Mutating a minibinder against a guanylate cyclase domain-containing protein

A methionine at the start of a helix, with a long, flexible, nonpolar side chain, is the landmark of this binding site. The target is a guanylate cyclase domain-containing protein from Pseudomonadota, and the binder is a 76-residue minibinder.

Target sequence: MSSPVQRKLTTILAADTDGYSRVMEADEVGALGALRAARSVFSRLIERHHGRIANTAGDGLIAEFASVVEAVQCAIDVQRELAADAQNGLRFRIGVHLGDVLIDGDDLLGEGVNLAARLQSMAEPGGILISQQVFDQVQKKLSVGFNYLGEKQPKNFEEGVRVYAWRLVAMRDAERLVRRGRQNATNRRNHRLLGQDYLGPRNATRQSL

Starting binder: GSKIALKVTVFKGDKEVMVIMFPAKRPRPTDKELARNLEIALNIILAEYPNYRLAVDPFIDDDGRMTVTVKLEEIQ

Modelled complex:
């Protein structure tokens, strides 16, 4: 007879890349290096935020955290650090959920893990989706914006899940725009004009020019 | 009346589609405060309009209040 499977309420972070196979086809050595660098970022920041990696598979991972706030801050810190590394061509999708899991050795199993993975699969590259359960725990504790995306019906789930999104705009981009705002005021007093900055999905950083 | 540190106005073509405002926490907002609020606003806009890029035109007046015009441009 096997030992009873343990049950636990925890915060689950699920992450994977978008398009790793395509990057591998274009530059096999570069893709492996980018994945290794990204895994190092995840490992370091997950440990710093007192989480553990429960498993890895290919270009994805599952981690757990005792603190919902630390899990979400970890997800944000990872996305910011990966975006700041211009040499890393991989973008990650991250899902965070608070729910019941089953513990089997080092593995996490059950609906909580599946929902976190579903959130991750719906996230935009470089972005984070969180469930309502996570949002309720972090909205007053983190000074970050989330956009409500409505109720989503995950495949094979009867109940809908209310979902919130955080998207990447690096703090460096916002700081650059503040500096540009001061320059624009000076240039208007001196009758000079600056070019526009662009931000958005699939954007290159404009200031690199 | 109340002082506004940051106002972000979003246009789709000639149509105003979103306004995001942050109150001033102090008489002269610091650059760090403005950057934090702007990061939040831009992430809200990108979440609502995921298939667009943002043409961003910031301006800070003599009182340190920041206004930002964002124009949504289709990605080809």

The binder's first helix initially lies against the target's Met171, the helical face after it and the loop before it, while its third strand reaches toward the target's Tyr198. Each step mutates the current lead, meaning the best design so far. All structures are computed, and each outcome comes from comparing modelled interfaces, so nothing here is measured.

1. Alanine 35, in the binder's first helix, rests against the target's Met171, Ala174 and Glu175. Does mutating alanine 35 to leucine make the modelled binder less sticky? Prediction: Yes, less sticky, and the starting design remains the lead. No reliable bound arrangement emerges, so the new contacts are unknown. Leucine may be too large for a space that suits a methyl group.

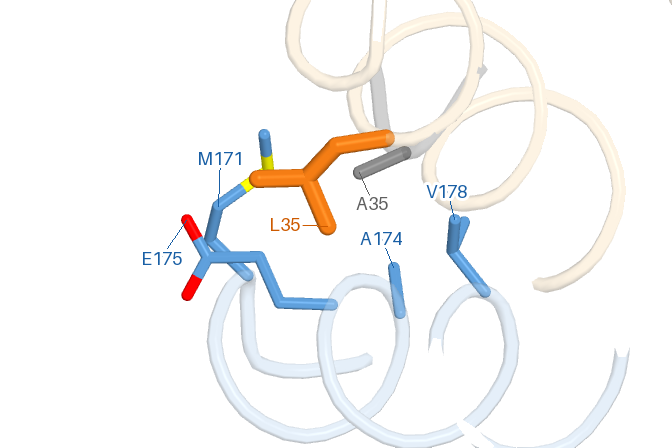
Alanine 35 to leucine, with the old side chain in gray, the new one in orange, and the target's Met171, Ala174, Glu175 and Val178 in blue. These views use one predicted model apiece and draw its polar contacts as dashes; the discussion ignores those that don't recur across predictions.

2. Isoleucine 75, in the binder's tail, touches the target's Pro201. Should isoleucine 75 to arginine be considered a downgrade from the current lead? Prediction: No, essentially a lateral move, and it is not kept. The binder shifts, arginine finds no lasting partner, and the binder's Leu54 stops leaning on the target's Leu199. These contacts seem to contribute little.

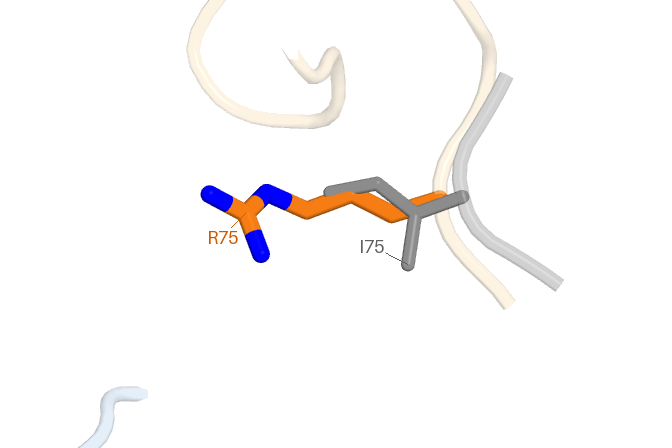
Isoleucine 75 to arginine, with no target residue near enough to be drawn.

3. Asparagine 43, in the binder's first helix, touches the target's Leu168 and Val169 and hydrogen-bonds to the Val169 backbone. Does asparagine 43 to phenylalanine improve complementarity? Prediction: No, computed binding worsens, so asparagine stays. The variant cannot be placed on the target with confidence. The ring cannot replace the amide's hydrogen bond, and its bulk may crowd the target's loop.

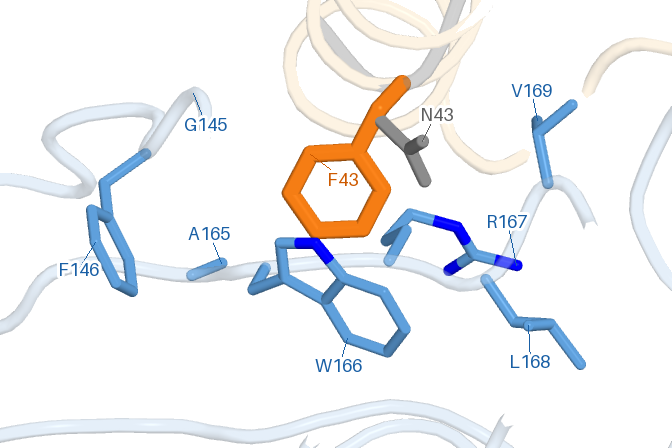
Asparagine 43 to phenylalanine, near the target's Trp166, Arg167, Leu168 and Val169.

4. Glutamate 39, in the same binder helix, lies against the target's Met171. So, glutamate 39 to methionine: good idea or bad idea? Prediction: Good idea; expected affinity rises, and this becomes the current lead. The new side chain touches the target's Ala170 as well as Met171, which the binder's Arg36 now also reaches. A flexible, uncharged chain probably suits this nonpolar patch better than a carboxylate does.

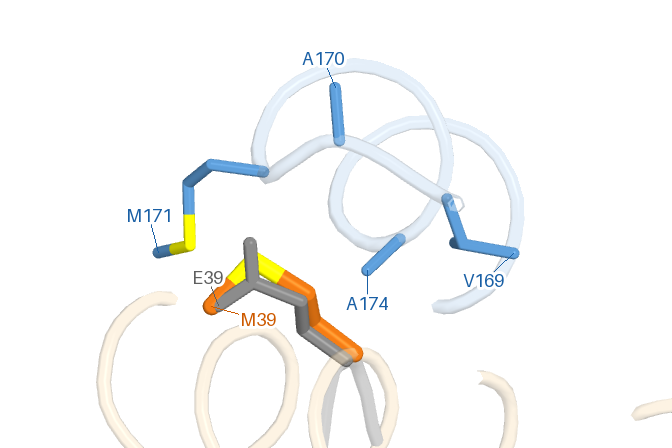
Glutamate 39 to methionine, with the target's Val169, Ala170, Met171 and Ala174.

5. In the current lead, aspartate 57 on the third strand hydrogen-bonds to the target's His191. With aspartate 57 to serine, is the binder expected to become less sticky? Prediction: Yes, far less sticky, and the mutation is dropped. No dependable complex emerges. Serine is shorter and uncharged, so the carboxylate may matter beside this arginine-rich part of the target.

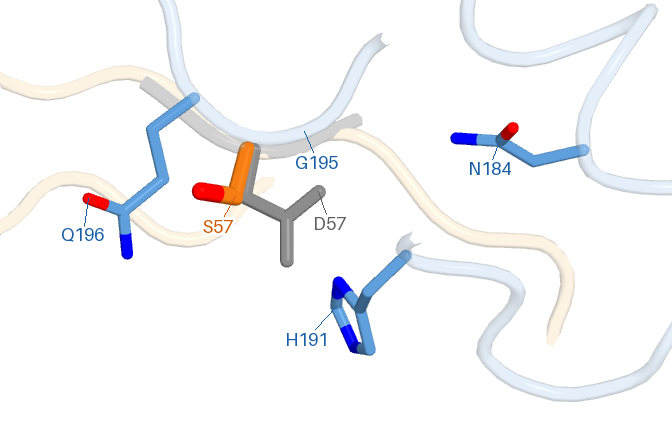
Aspartate 57 to serine, with the target's Asn184, His191, Gly195 and Gln196.

6. Glutamate 73, on the binder's fourth strand, leans on the target's Tyr198. Would glutamate 73 to arginine count as a downgrade? Prediction: No, a sideways move that leaves the lead unchanged. Arginine keeps the tyrosine contact, and the binder's Ala47 meets the target's Arg80. Tolerance of a charge reversal suggests that charge matters little here.

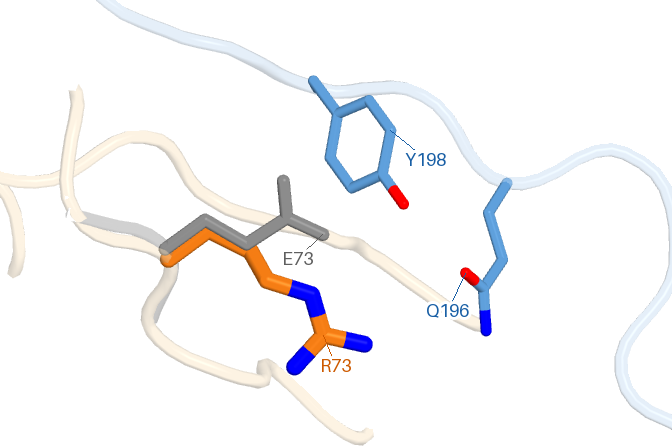
Glutamate 73 to arginine, beside the target's Gln196 and Tyr198.

7. The binder's isoleucine 75 still touches the target's Pro201. With Met39 now in the lead, does isoleucine 75 to arginine improve the fit? Prediction: No, modelled binding is about the same, and isoleucine stays. The binder shifts, bringing Arg75 to the target's Gly145 and its own Phe59 to the target's Arg188. Contacts with the target's Tyr198, Leu199 and Gly200 are lost, so gains and losses may cancel.

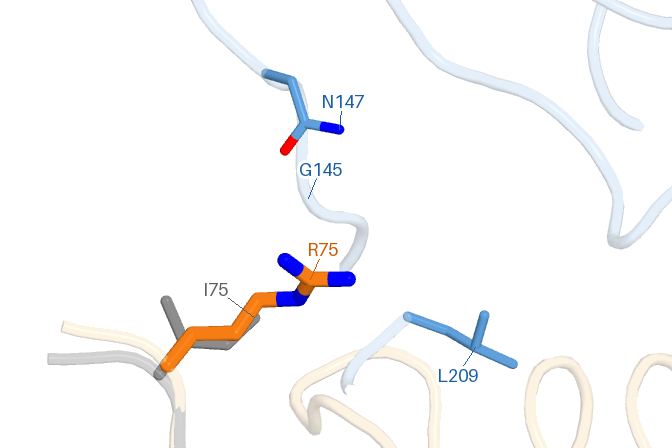
Isoleucine 75 to arginine, with the target's Gly145, Asn147 and Leu209.

8. Leucine 38, in the binder's first helix, presses on the target's Leu177. How about leucine 38 to valine: good idea or bad? Prediction: Neither, really; computed binding holds steady, and leucine is retained. Valine touches the target's Ala174 instead, while the binder's Leu46 and Ile75 leave the target's Gly200 and Pro201. A shift in the binder's position appears to accommodate the shorter nonpolar chain.

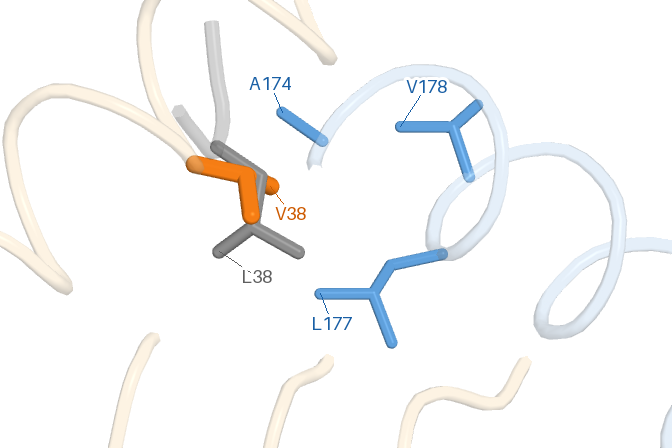
Leucine 38 to valine, with the target's Ala174, Leu177 and Val178.

9. Isoleucine 75 to valine trims the binder's tail residue where it meets the target's Pro201. Does the modelled binder lose stickiness? Prediction: No, it is about equally sticky, and the lead stands. Valine keeps the proline contact, and the binder's Asn51 reaches the target's Ser143. Isoleucine's extra carbon seems dispensable.

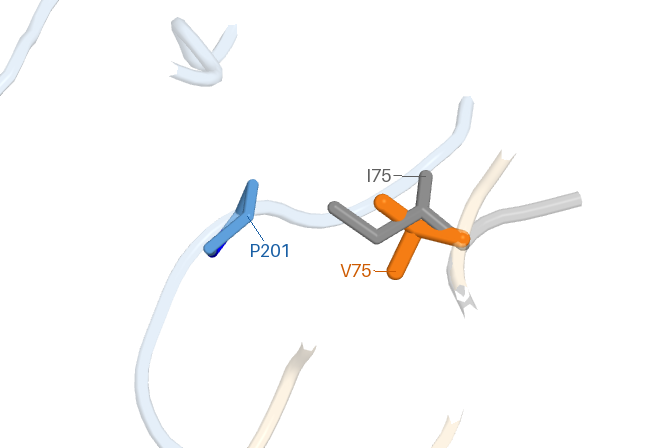
Isoleucine 75 to valine, beside the target's Pro201.

10. Alanine 47, in the binder's first helix, only grazes the target's Arg80. Is alanine 47 to serine a downgrade from the current lead? Prediction: No, essentially a tie, and it is not carried forward. Serine brushes the target's Arg80 and Ser143, and the binder's Leu46 parts from the target's Gly200. The added hydroxyl apparently finds no firm partner.

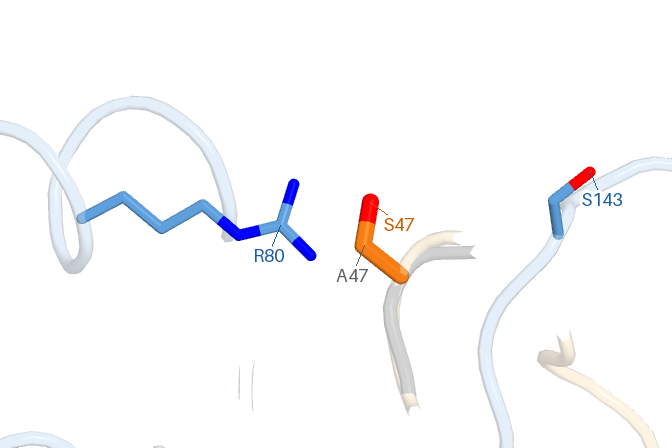
Alanine 47 to serine, with the target's Arg80 and Ser143.

11. Asparagine 43 to isoleucine replaces the binder amide that sits against the target's Leu168 and Val169 and bonds to the latter's backbone. Does it improve complementarity? Prediction: No, computed binding is far worse, and asparagine stays. The variant has no trustworthy placement. Isoleucine, like phenylalanine, cannot make the side-chain hydrogen bond, which suggests that this bond matters more than added nonpolar surface.

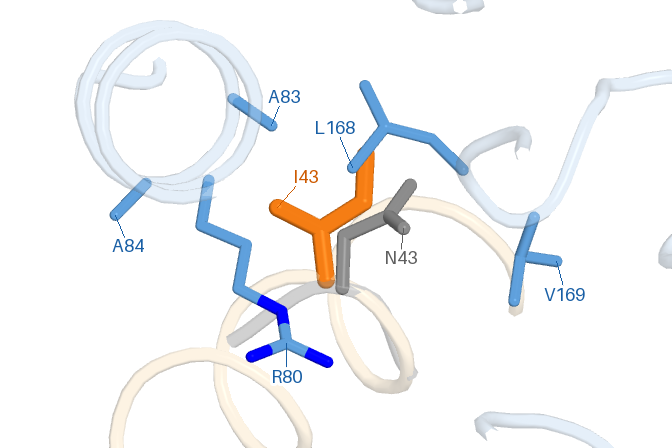
Asparagine 43 to isoleucine, near the target's Arg80, Leu168 and Val169.

12. Leucine 46, late in the binder's first helix, touches the target's Gly200. Leucine 46 to glutamine: good idea or bad idea? Prediction: Good idea; expected affinity rises, giving a new lead that also carries Met39. Glutamine lies against the target's Trp166, and its backbone hydrogen-bonds to the target's Arg80. The binder shifts, setting its Ala47 against that arginine and joining its Asn51 to the target's Ser143, backbone to backbone. These gains plausibly outweigh contacts lost at the target's Tyr198 and Leu199, so the benefit may lie in the repositioning as much as in the amide.

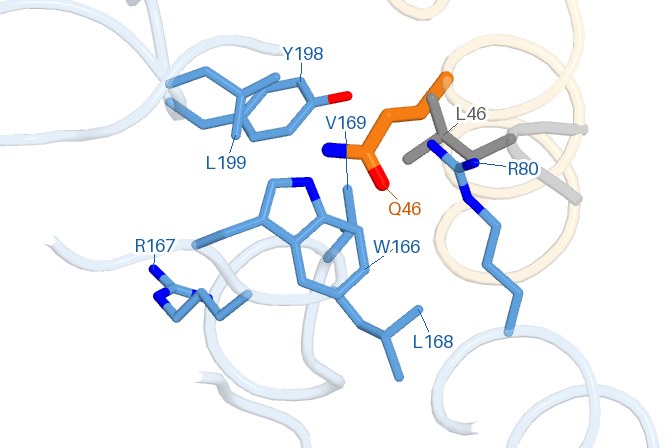
Leucine 46 to glutamine, near the target's Arg80, Trp166, Arg167, Tyr198 and Leu199.

13. The binder's alanine 35 still nestles among the target's Met171, Ala174 and Glu175. With alanine 35 to isoleucine, does predicted stickiness fall? Prediction: Yes, the binder is less sticky, so alanine remains. Isoleucine keeps those neighbours and adds the target's Val178, but the binder shifts. Its Phe59 and Ile60 gain contacts, while its Asp31 and Leu34 lose the target's Val178 and its Arg36 loses the target's Met171. As with leucine, extra bulk probably keeps the helices from sitting closely together.

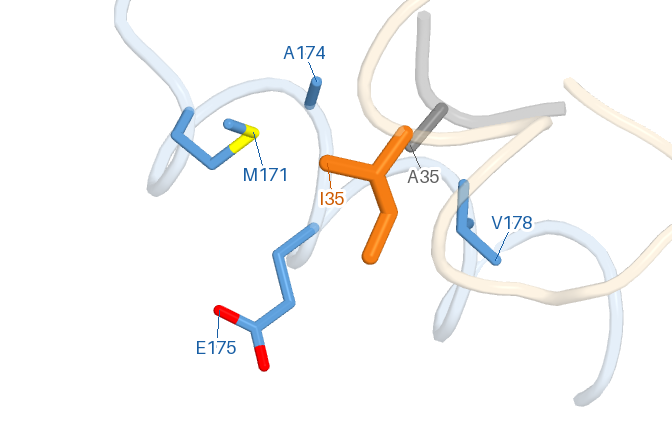
Alanine 35 to isoleucine, with the target's Met171, Ala174, Glu175 and Val178.

14. In the current lead, aspartate 57 only skims the target's Asn184. Should aspartate 57 to glycine be considered a downgrade? Prediction: Yes, a downgrade, and it is discarded. Glycine makes no stable contact. The binder moves, gaining contacts with the target's Leu199 but losing others, including the backbone bond to the target's Ser143. Since serine also fares poorly, aspartate may help through its charge or the strand's shape, though the contacts do not settle this.

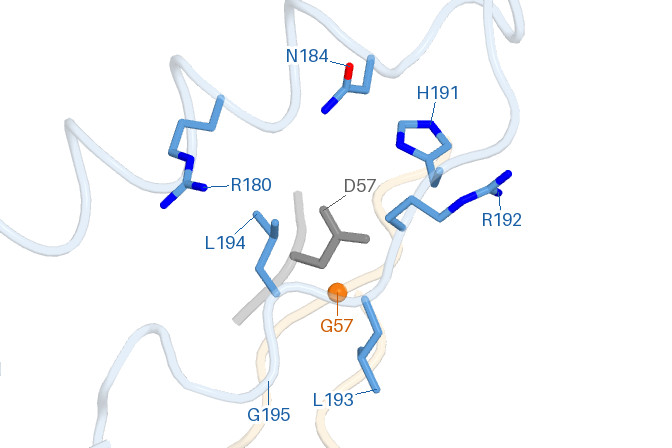
Aspartate 57 to glycine, near the target's Arg180, Asn184, His191 and Arg192.

15. Leucine 54, on the binder's third strand, now has no consistent contact with the target. Does leucine 54 to phenylalanine improve complementarity? Prediction: Yes, computed binding improves greatly, and the variant becomes the lead. Phenylalanine has no consistent target contact either, so direct contacts do not explain the gain. The binder shifts: its Pro50 meets the target's Val144 and its Phe59 meets the target's Asn184 and Ala185, while its Leu34, Asn51 and Met66 give up interactions. The ring may alter the binder's own packing and thus how it sits.

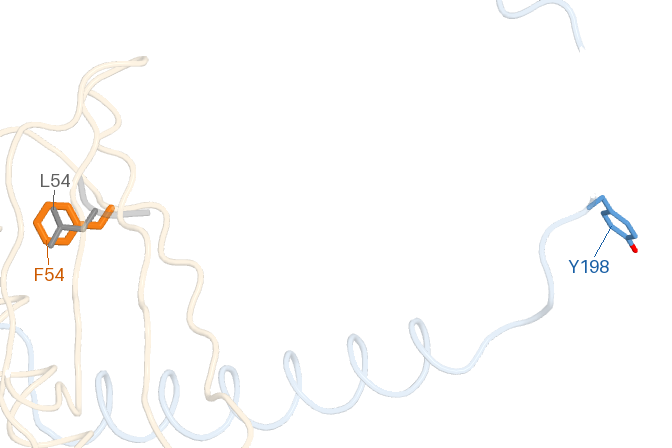
Leucine 54 to phenylalanine, with the target's Tyr198.

The best design overall combines glutamate 39 to methionine, leucine 46 to glutamine and leucine 54 to phenylalanine. It is predicted to bind far better than the starting design, and its interface is modelled with confidence.

Final binder: GSKIALKVTVFKGDKEVMVIMFPAKRPRPTDKELARNLMIALNIIQAEYPNYRFAVDPFIDDDGRMTVTVKLEEIQ

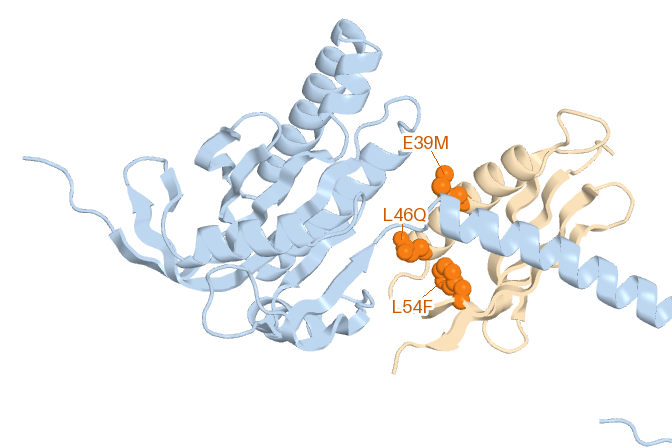
The whole final complex, with the target in pale blue, the binder in pale orange and the side chains that differ from the start as orange spheres.

What does this target want from a binder? The predictions favor a helix with a small alanine at 35, methionine at 39 against the target's Ala170 and Met171, and nonpolar residues at 38 and 42. Farther along, they favor amides that reach the target's backbone: in the final model, the binder's Asn43 bonds to the target's Val169, and its Gln46 to the target's Arg167.

On the binder's third strand, the favored design uses nonpolar Val56, Pro58, Phe59 and Ile60 to cover the target's helix from Leu177 to Arg188, with aspartate at 57 and phenylalanine at 54 apparently helping indirectly. The binder's Asp31 and Asp62 form salt bridges with the target's Arg182 and Arg189, although no mutation tests them.

The substitutions tried at binder positions 38, 47, 73 and 75 make little predicted difference. The predictions favor avoiding bulk at 35, nonpolar replacements at 43, and serine or glycine at 57.